# Recognition of a tRNA methyltransferase surface by a helical minibinder

An isoleucine projects from a strand of the target, tRNA (pseudouridine(54)-N(1))-methyltransferase, offering a nonpolar side chain on a surface bordered by acidic loops. This study follows a 75-residue minibinder at that site through successive substitutions, each made on the best design so far. Every structure and binding effect described here is computed, not measured.

Target sequence: MRRFAIVASQAPASGTFSLNDLPGSGRMDLICRNIGSALLLSHGIRNDAEAIIHLLGGPGKPRRVRFRGIDMTGLRPDERSIAGRIRTVLEEPLPPVGIWKEISQGISHSGGDLDQTLAEWASDGVIAFHLDRNGPSLDSIHDIPPDVGFLVGDHRPLEAPDLEVAIHSLSLGENWLLGSACISIVHHWLDSQEGNPSPSP

Starting binder sequence: MSLQERLEAIERELAARYGAGSILTVHFQTLVEQRKSARVIIRQLRRQAKRGTRRQRAAWRAALRKVRRAHRAAQ

This is the structural model for those sequences.
Amino acid sequence: MRRFAIVASQAPASGTFSLNDLPGSGRMDLICRNIGSALLLSHGIRNDAEAIIHLLGGPGKPRRVRFRGIDMTGLRPDERSIAGRIRTVLEEPLPPVGIWKEISQGISHSGGDLDQTLAEWASDGVIAFHLDRNGPSLDSIHDIPPDVGFLVGDHRPLEAPDLEVAIHSLSLGENWLLGSACISIVHHWLDSQEGNPSPSP
Amino acid sequence: MSLQERLEAIERELAARYGAGSILTVHFQTLVEQRKSARVIIRQLRRQAKRGTRRQRAAWRAALRKVRRAHRAAQ
């Protein structure tokens, strides 16, 4: 499983945002591009990928929305359609932290923030990475296990002593890249590493 | 020999056997650098030993055995 934790510090945590102004809705346009890059192929949806978006801009408590490729039957590539799927989820009552409720096939939500996602990843045995230009190059690491996670977007430093998950630094080069570009590079790297399940024809 | 010294010795053994760029070696180095407890390290290694190819699982199990031995020896 390729897991993407997308952190959106300004994005709405309620269904009150306009589909007609995604950039003005805490950059919901960028979030939708990240979801598309995480999940879409030219002929389907990646069965080996999931994206958890962390909507931290309020109103109300943080919300996590999970798109899981293996459980989905369809996802339109346009930002407005993806944002519509998110808004539909945000109209539902917020589940307790750590409780995932499916709203539509392959799309679920839960309470909590990135700390809760990292705790869940630790419990699931996920090896986690964050993108840091000062980290080792992705080309220097091999034998990647089947269950890996990547932090994308605006996240705080991860120095909590009791955090079980080890977060590895990973460099994609010297340039500051859009999150969607980072996700595409990660997919390409993992596709090159063997054992990358792709959608069956 | 302290637990930390034993863990650093294991780190060198893993790098020699599997390479410095193997995710097993990188992951173990990160856990030691971040000062994770032996309990956390053992739990993380055990989870990895159940996943991946037969070759990958065997490597994680070998590392797990080394850490368990080092933990017992340092008590």

The target's isoleucine is Ile127, and at the start the binder surrounds it with Ile23, His27, Gln48 and Trp60. Farther out, binder Arg43, Arg51 and Arg55 form salt bridges with target Glu164, Asp147 and Asp143, respectively.

## The target's His142 and Glu164 loops

The first step changes binder glycine 21 to asparagine, and the predicted binding outcome, set against the starting design, is a loss. Asn21 keeps this loop's backbone hydrogen bond with target His142 and adds contact with target Ser140, but binder Ser22 loses its own hydrogen bond to His142. Glycine may allow a loop conformation that suits both bonds, and it stays.

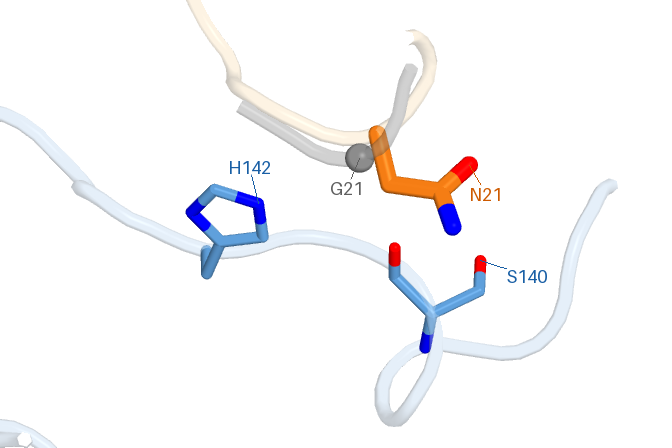
Glycine 21 to asparagine, with the old side chain in gray, the new one in orange and target Ser140 and His142 in blue. These views use one predicted model apiece and draw its polar contacts as dashes; the text counts only contacts that most of the models share.

After valine 40 to tyrosine, in the binder's third helix, modelled binding remains comparable. Valine rests against target Glu164, whereas the larger ring only grazes that loop. Binder Lys36 gains a hydrogen bond to the Glu164 backbone, while binder Arg43 loses its salt bridge and binder Leu31 leaves target Ala166. These changes may offset one another, and valine is retained.

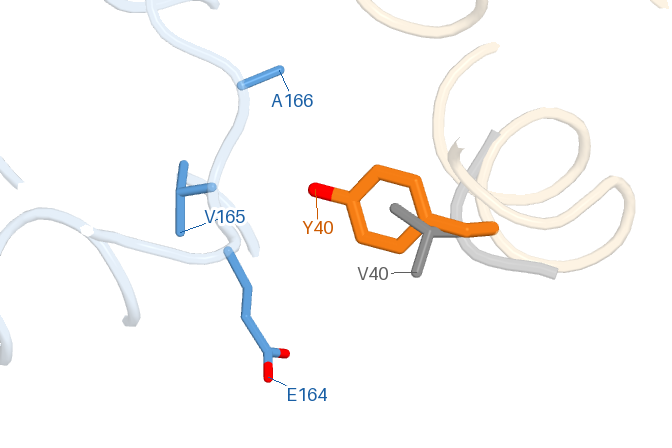
Valine 40 to tyrosine, beside target Glu164, Val165 and Ala166.

## Target Ile127 and the neighbouring aspartates

The computed outcome of glutamine 48 to valine, also in the third helix, is an improvement in engagement of the target. Glutamine touches target Ile127 and hydrogen-bonds to the backbone of target Gly125. Valine gives up that bond and lies against both residues. A compact nonpolar group probably suits this spot better than a flexible amide, which is costly to strip of water. Although binder Ile23 and Arg47 shed some contacts, Val48 is carried forward.

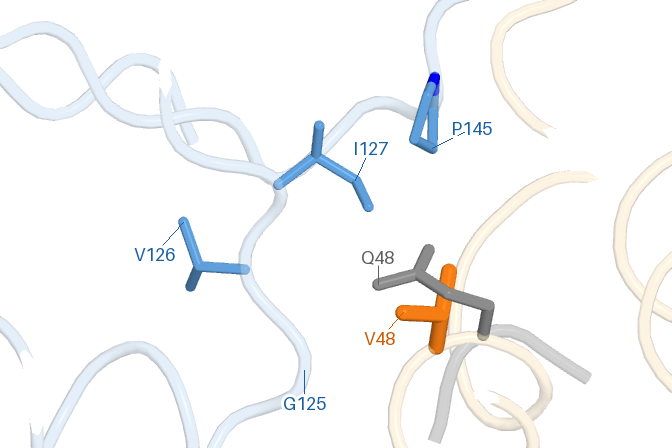
Glutamine 48 to valine, with target Gly125, Val126, Ile127 and Pro145.

The next variant combines serine 22 to threonine with arginine 51 to lysine, and its predicted binding is stronger than that of the best design so far. Both positions lie in binder loops. Thr22 trades a hydrogen bond to target His142 for packing against target Asp143. Lys51 reproduces arginine's contacts with the target: the Asp147 salt bridge, a hydrogen bond to the Asp124 backbone and proximity to the like charge of Arg3. Binder Ile23 also regains target Pro145, and binder Gln56 gains a hydrogen bond to Asp143. Both substitutions are kept, though neither can be credited alone.

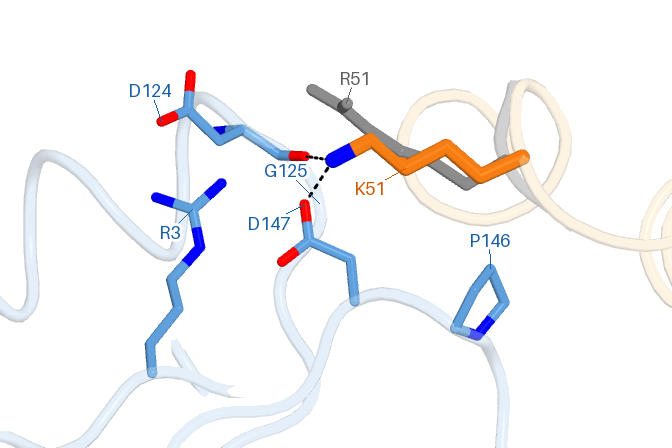
Arginine 51 to lysine, near target Arg3, Asp124 and Asp147.

For lysine 51 to asparagine with glutamine 56 to isoleucine, the expected binding outcome is a loss. The short, neutral Asn51 makes neither the salt bridge to target Asp147 nor the bond to target Asp124. In the fourth helix, Ile56 touches target Asp143 but cannot replace glutamine's hydrogen bonds to that residue and the target Ile144 backbone. These polar losses plausibly outweigh new contacts from binder Gln44 and Trp60, and the pair is dropped.

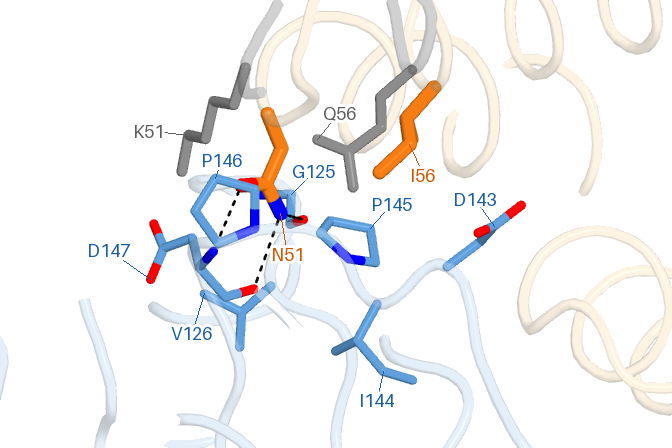
Lysine 51 to asparagine and glutamine 56 to isoleucine, along the target loop from Asp143 to Asp147.

Modelled binding improves after isoleucine 23 to methionine together with glutamine 44 to histidine. Met23, in the second helix, preserves the backbone bond with target His142 and the contacts with target Ile127, Phe129, Ile141, Ile144 and Pro145, and its longer chain also reaches target His168. In the third helix, where glutamine scarcely meets the target, His44 lies against target Glu164 and Val165 and bonds to the Glu164 backbone. Binder Val26 also picks up target Ile141. Fuller packing at either position could explain the gain, and both substitutions go forward.

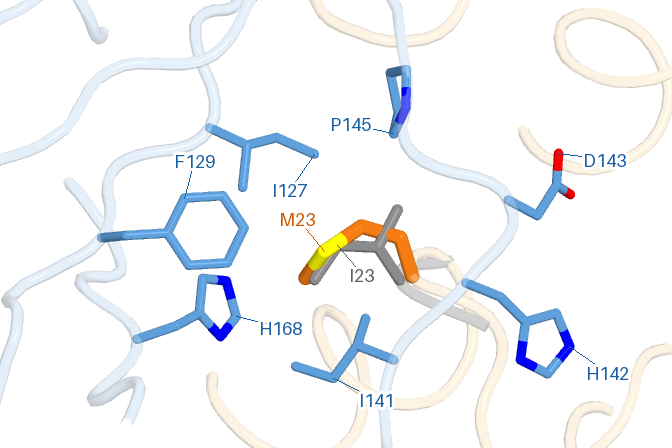
Isoleucine 23 to methionine, among target Ile127, Phe129, Ile141, Pro145 and His168.

## The binder's outer surface and the rim of the site

The predicted outcome of alanine 58 to arginine for engagement of the target is essentially no change. Neither side chain makes lasting contact from this position in the fourth helix, so the added charge apparently finds no partner despite the acidic site. Alanine stays.

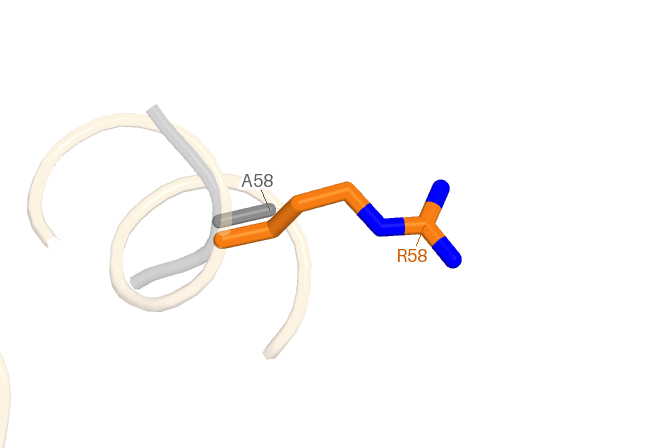
Alanine 58 to arginine, with no target residue near enough to be drawn.

A variant carrying glutamine 34 to glutamate and arginine 47 to alanine has computed binding on par with the best design so far. Position 34, in the second helix, only skims the target in either form. In the third helix, alanine surrenders arginine's packing against target Ala122 and Ser123 and its bond to the Ala122 backbone. A new salt bridge from binder Arg39 to target Glu164 may compensate. The variant is not adopted.

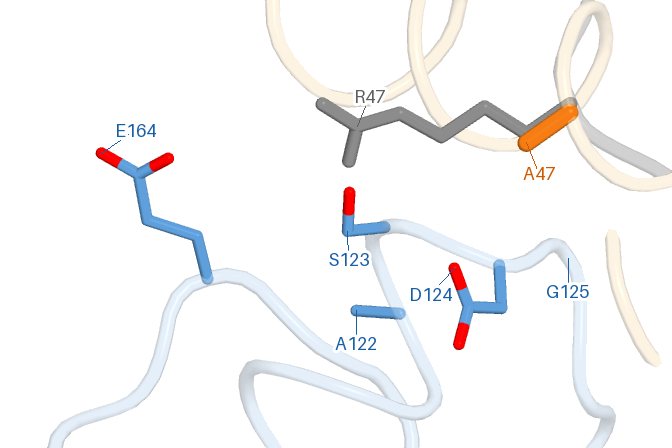
Arginine 47 to alanine, with target Ala122 through Gly125 and Glu164.

When glutamine 34 to glutamate and arginine 47 to alanine are joined by alanine 74 to serine, the predicted binding outcome is a wash. Glu34 and Ala47 again make only glancing contact, and position 74, in the fourth helix, has no steady partner before or after. Binder Val26 slips off target Ile141 without evident cost. The best design so far is unchanged.

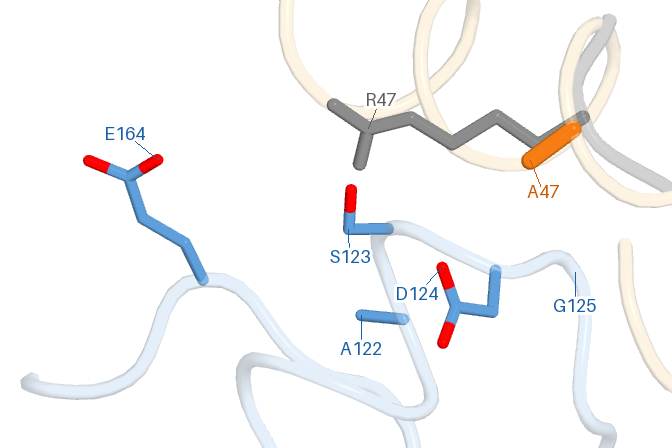
Arginine 47 to alanine in the variant containing Ser74, opposite target Ala122 through Gly125.

After leucine 31 to methionine, made alongside glutamine 34 to glutamate and arginine 47 to alanine, predicted binding improves. From the second helix, leucine touches target Ala166, while methionine spans both Val165 and Ala166. Binder Glu34 now meets target Ala160, binder Ala47 meets target Asp124, and binder Lys36 settles against target Glu164 and Val165, although binder Thr30 loses its hydrogen bond to target His168. Because the other two substitutions are neutral as a pair, Met31 appears to make the difference in this background, perhaps by seating the binder more closely along the target loop. All three are kept.

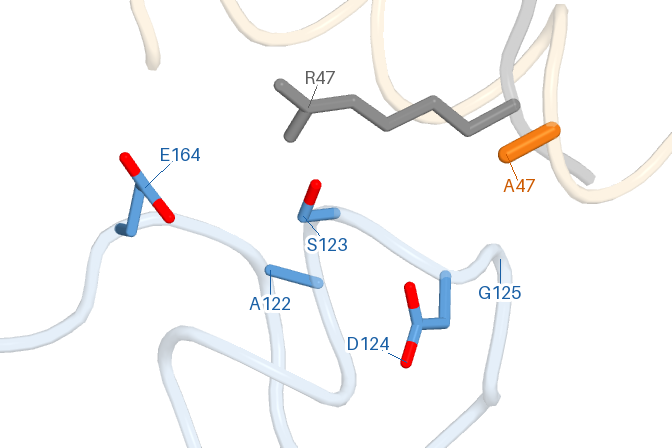
Arginine 47 to alanine in the variant containing Met31, with target Ala122 through Gly125 and Glu164.

## The patch around target Ile141

The outcome of methionine 23 to glutamine with glycine 52 to aspartate is a large loss in predicted engagement. No reliable bound arrangement emerges, so only the earlier contacts offer clues. Glutamine would put a polar amide into the nonpolar patch that Met23 fills. Aspartate would restrict a binder loop near target Pro146 and add negative charge beside an acidic surface. Either could be responsible, and neither is kept.

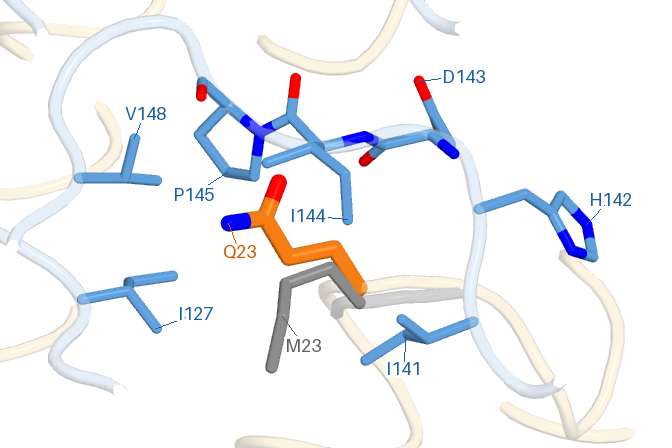
Methionine 23 to glutamine, with the variant laid onto the earlier design's pose among target Ile127, Ile141, Ile144 and Pro145.

The valine 26 to arginine variant is modelled to bind more weakly than the best design so far. Arg26, in the second helix, still touches target Ile141 and adds a hydrogen bond to the target Ser140 backbone. Elsewhere, however, binder Met31 loses target Val165, and binder His44 loses its bond to target Ala122 and its contact with target Gly125. Accommodating the long side chain may shift the binder, so that a local gain costs distant contacts. Valine remains.

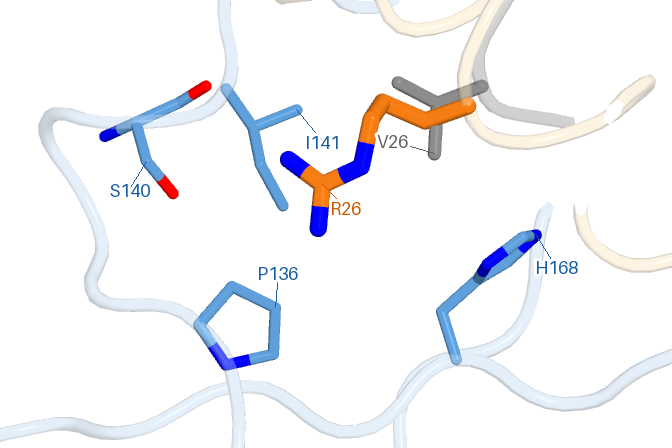
Valine 26 to arginine, near target Pro136, Ser140, Ile141 and His168.

## The target's Gly125 and Leu163 loops

For histidine 44 to asparagine, valine 48 to threonine and lysine 51 to arginine together, the computed binding outcome is a loss. Asn44 only brushes target Ala122, where histidine both bonds and packs. Thr48 hydrogen-bonds to the target Gly125 backbone but forfeits valine's nonpolar contacts, and binder Met31 and Lys36 loosen from target Val165. Arg51 retains lysine's attractive contacts, which suggests, without proving, that the cost lies at positions 44 and 48. The set is discarded.

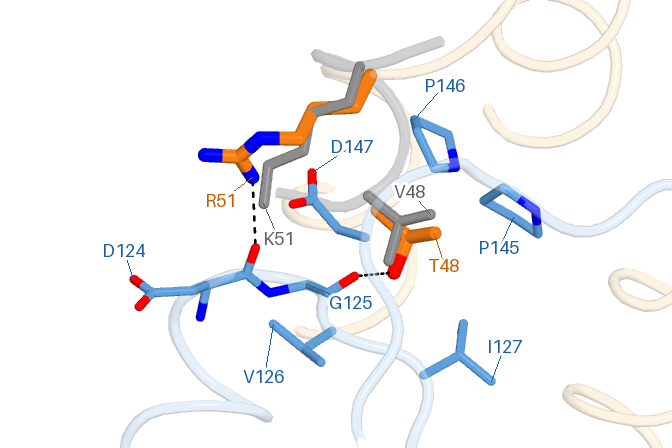
Lysine 51 to arginine and valine 48 to threonine, with target Asp124, Gly125, Ile127, Pro145 and Asp147.

After lysine 36 to aspartate, predicted binding deteriorates sharply. From the loop between the second and third helices, lysine donates hydrogen bonds to the backbone of target Ala160 and Leu163 and lays its chain along target Glu164 and Val165. Aspartate hardly reaches this loop, cannot donate those bonds and is probably repelled by Glu164. Binder Met31 and Ala47 also lose contacts. Lysine is retained.

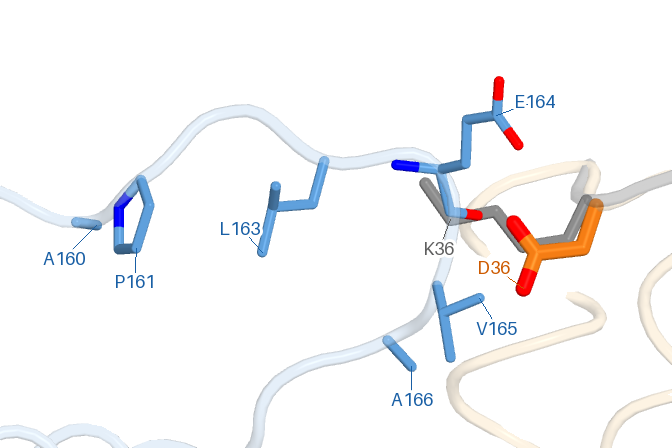
Lysine 36 to aspartate, beside target Ala160, Leu163, Glu164 and Val165.

The modelled outcome of threonine 30 to leucine with lysine 51 to phenylalanine is a large loss of engagement, and the binder can no longer be placed with confidence. Leucine may crowd the spot where Thr30, in the second helix, meets target Ala166 and His168. Phenylalanine cannot supply lysine's polar bonds to target Asp124 and Asp147. The two effects cannot be separated, and both substitutions are dropped.

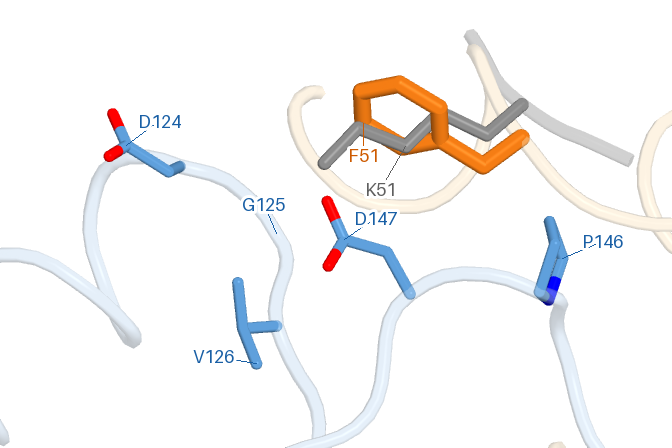
Lysine 51 to phenylalanine, with the variant superimposed on the earlier design's pose near target Asp124, Pro146 and Asp147.

The variant with valine 48 to leucine and arginine 55 to leucine is predicted to bind far more weakly than the best design so far. Leu48 keeps target Gly125 and Ile127 but loses Pro145, while Leu55, in the fourth helix, abandons the salt bridge to target Asp143. Binder Thr30 regains its bond to target His168, but binder Met31 and Lys36 lose packing around target Val165. The missing charge, a poorer fit at position 48 or both may be at fault, and the variant is set aside.

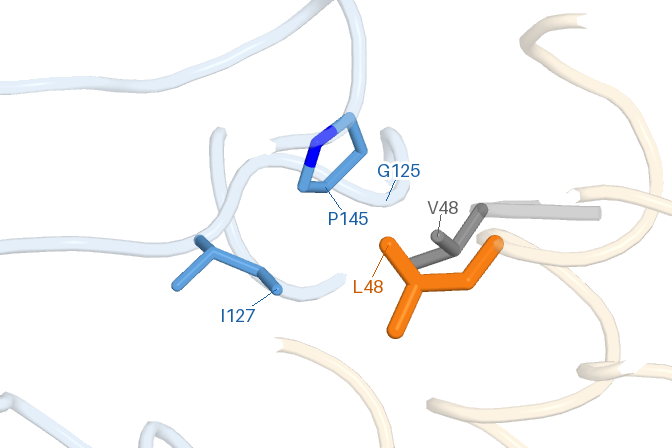
Valine 48 to leucine, against target Gly125, Ile127 and Pro145.

## The interface as a whole

The best design overall carries Thr22, Met23, Met31, Glu34, His44, Ala47, Val48 and Lys51. Its predicted binding is far better than that of the starting design, and its interface is modelled with confidence.

Final binder sequence: MSLQERLEAIERELAARYGAGTMLTVHFQTMVEERKSARVIIRHLRAVAKKGTRRQRAAWRAALRKVRRAHRAAQ

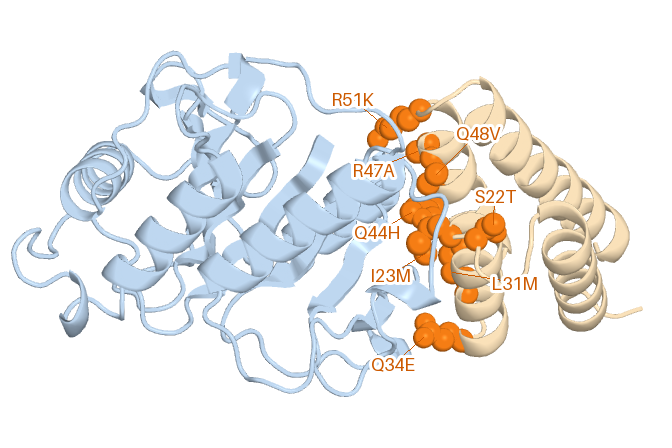
The final complex, with the target in pale blue, the binder in pale orange and the side chains that differ from the start as orange spheres.

The predictions favor a closely fitted, largely nonpolar centre, with binder Met23, His27, Val48 and Trp60 around target Ile127 and the backbone of binder Gly21 and Met23 paired with target His142. Along the target's Glu164 loop, they favor a flexible nonpolar side chain at binder position 31 and a long, positive hydrogen-bond donor at 36, with His44 packed nearby. At the opposite edge, they favor positive residues at 51 and 55 facing target Asp147 and Asp143, and a polar amide at 56. The evidence is most direct for Gly21, Val26, Met31, Lys36 and Val48, since the others change only in combination or not at all.

Binder positions 40, 58 and 74, and 34 and 47 as a pair, tolerate the substitutions tried. The predictions argue against an acid at 36, asparagine at 21 and arginine at 26, and more tentatively against polar groups at 23 and 48, extra bulk at 30 and 48, or loss of charge at 51 and 55. On this surface they tend to favor continuous packing over an extra hydrogen bond gained at its expense.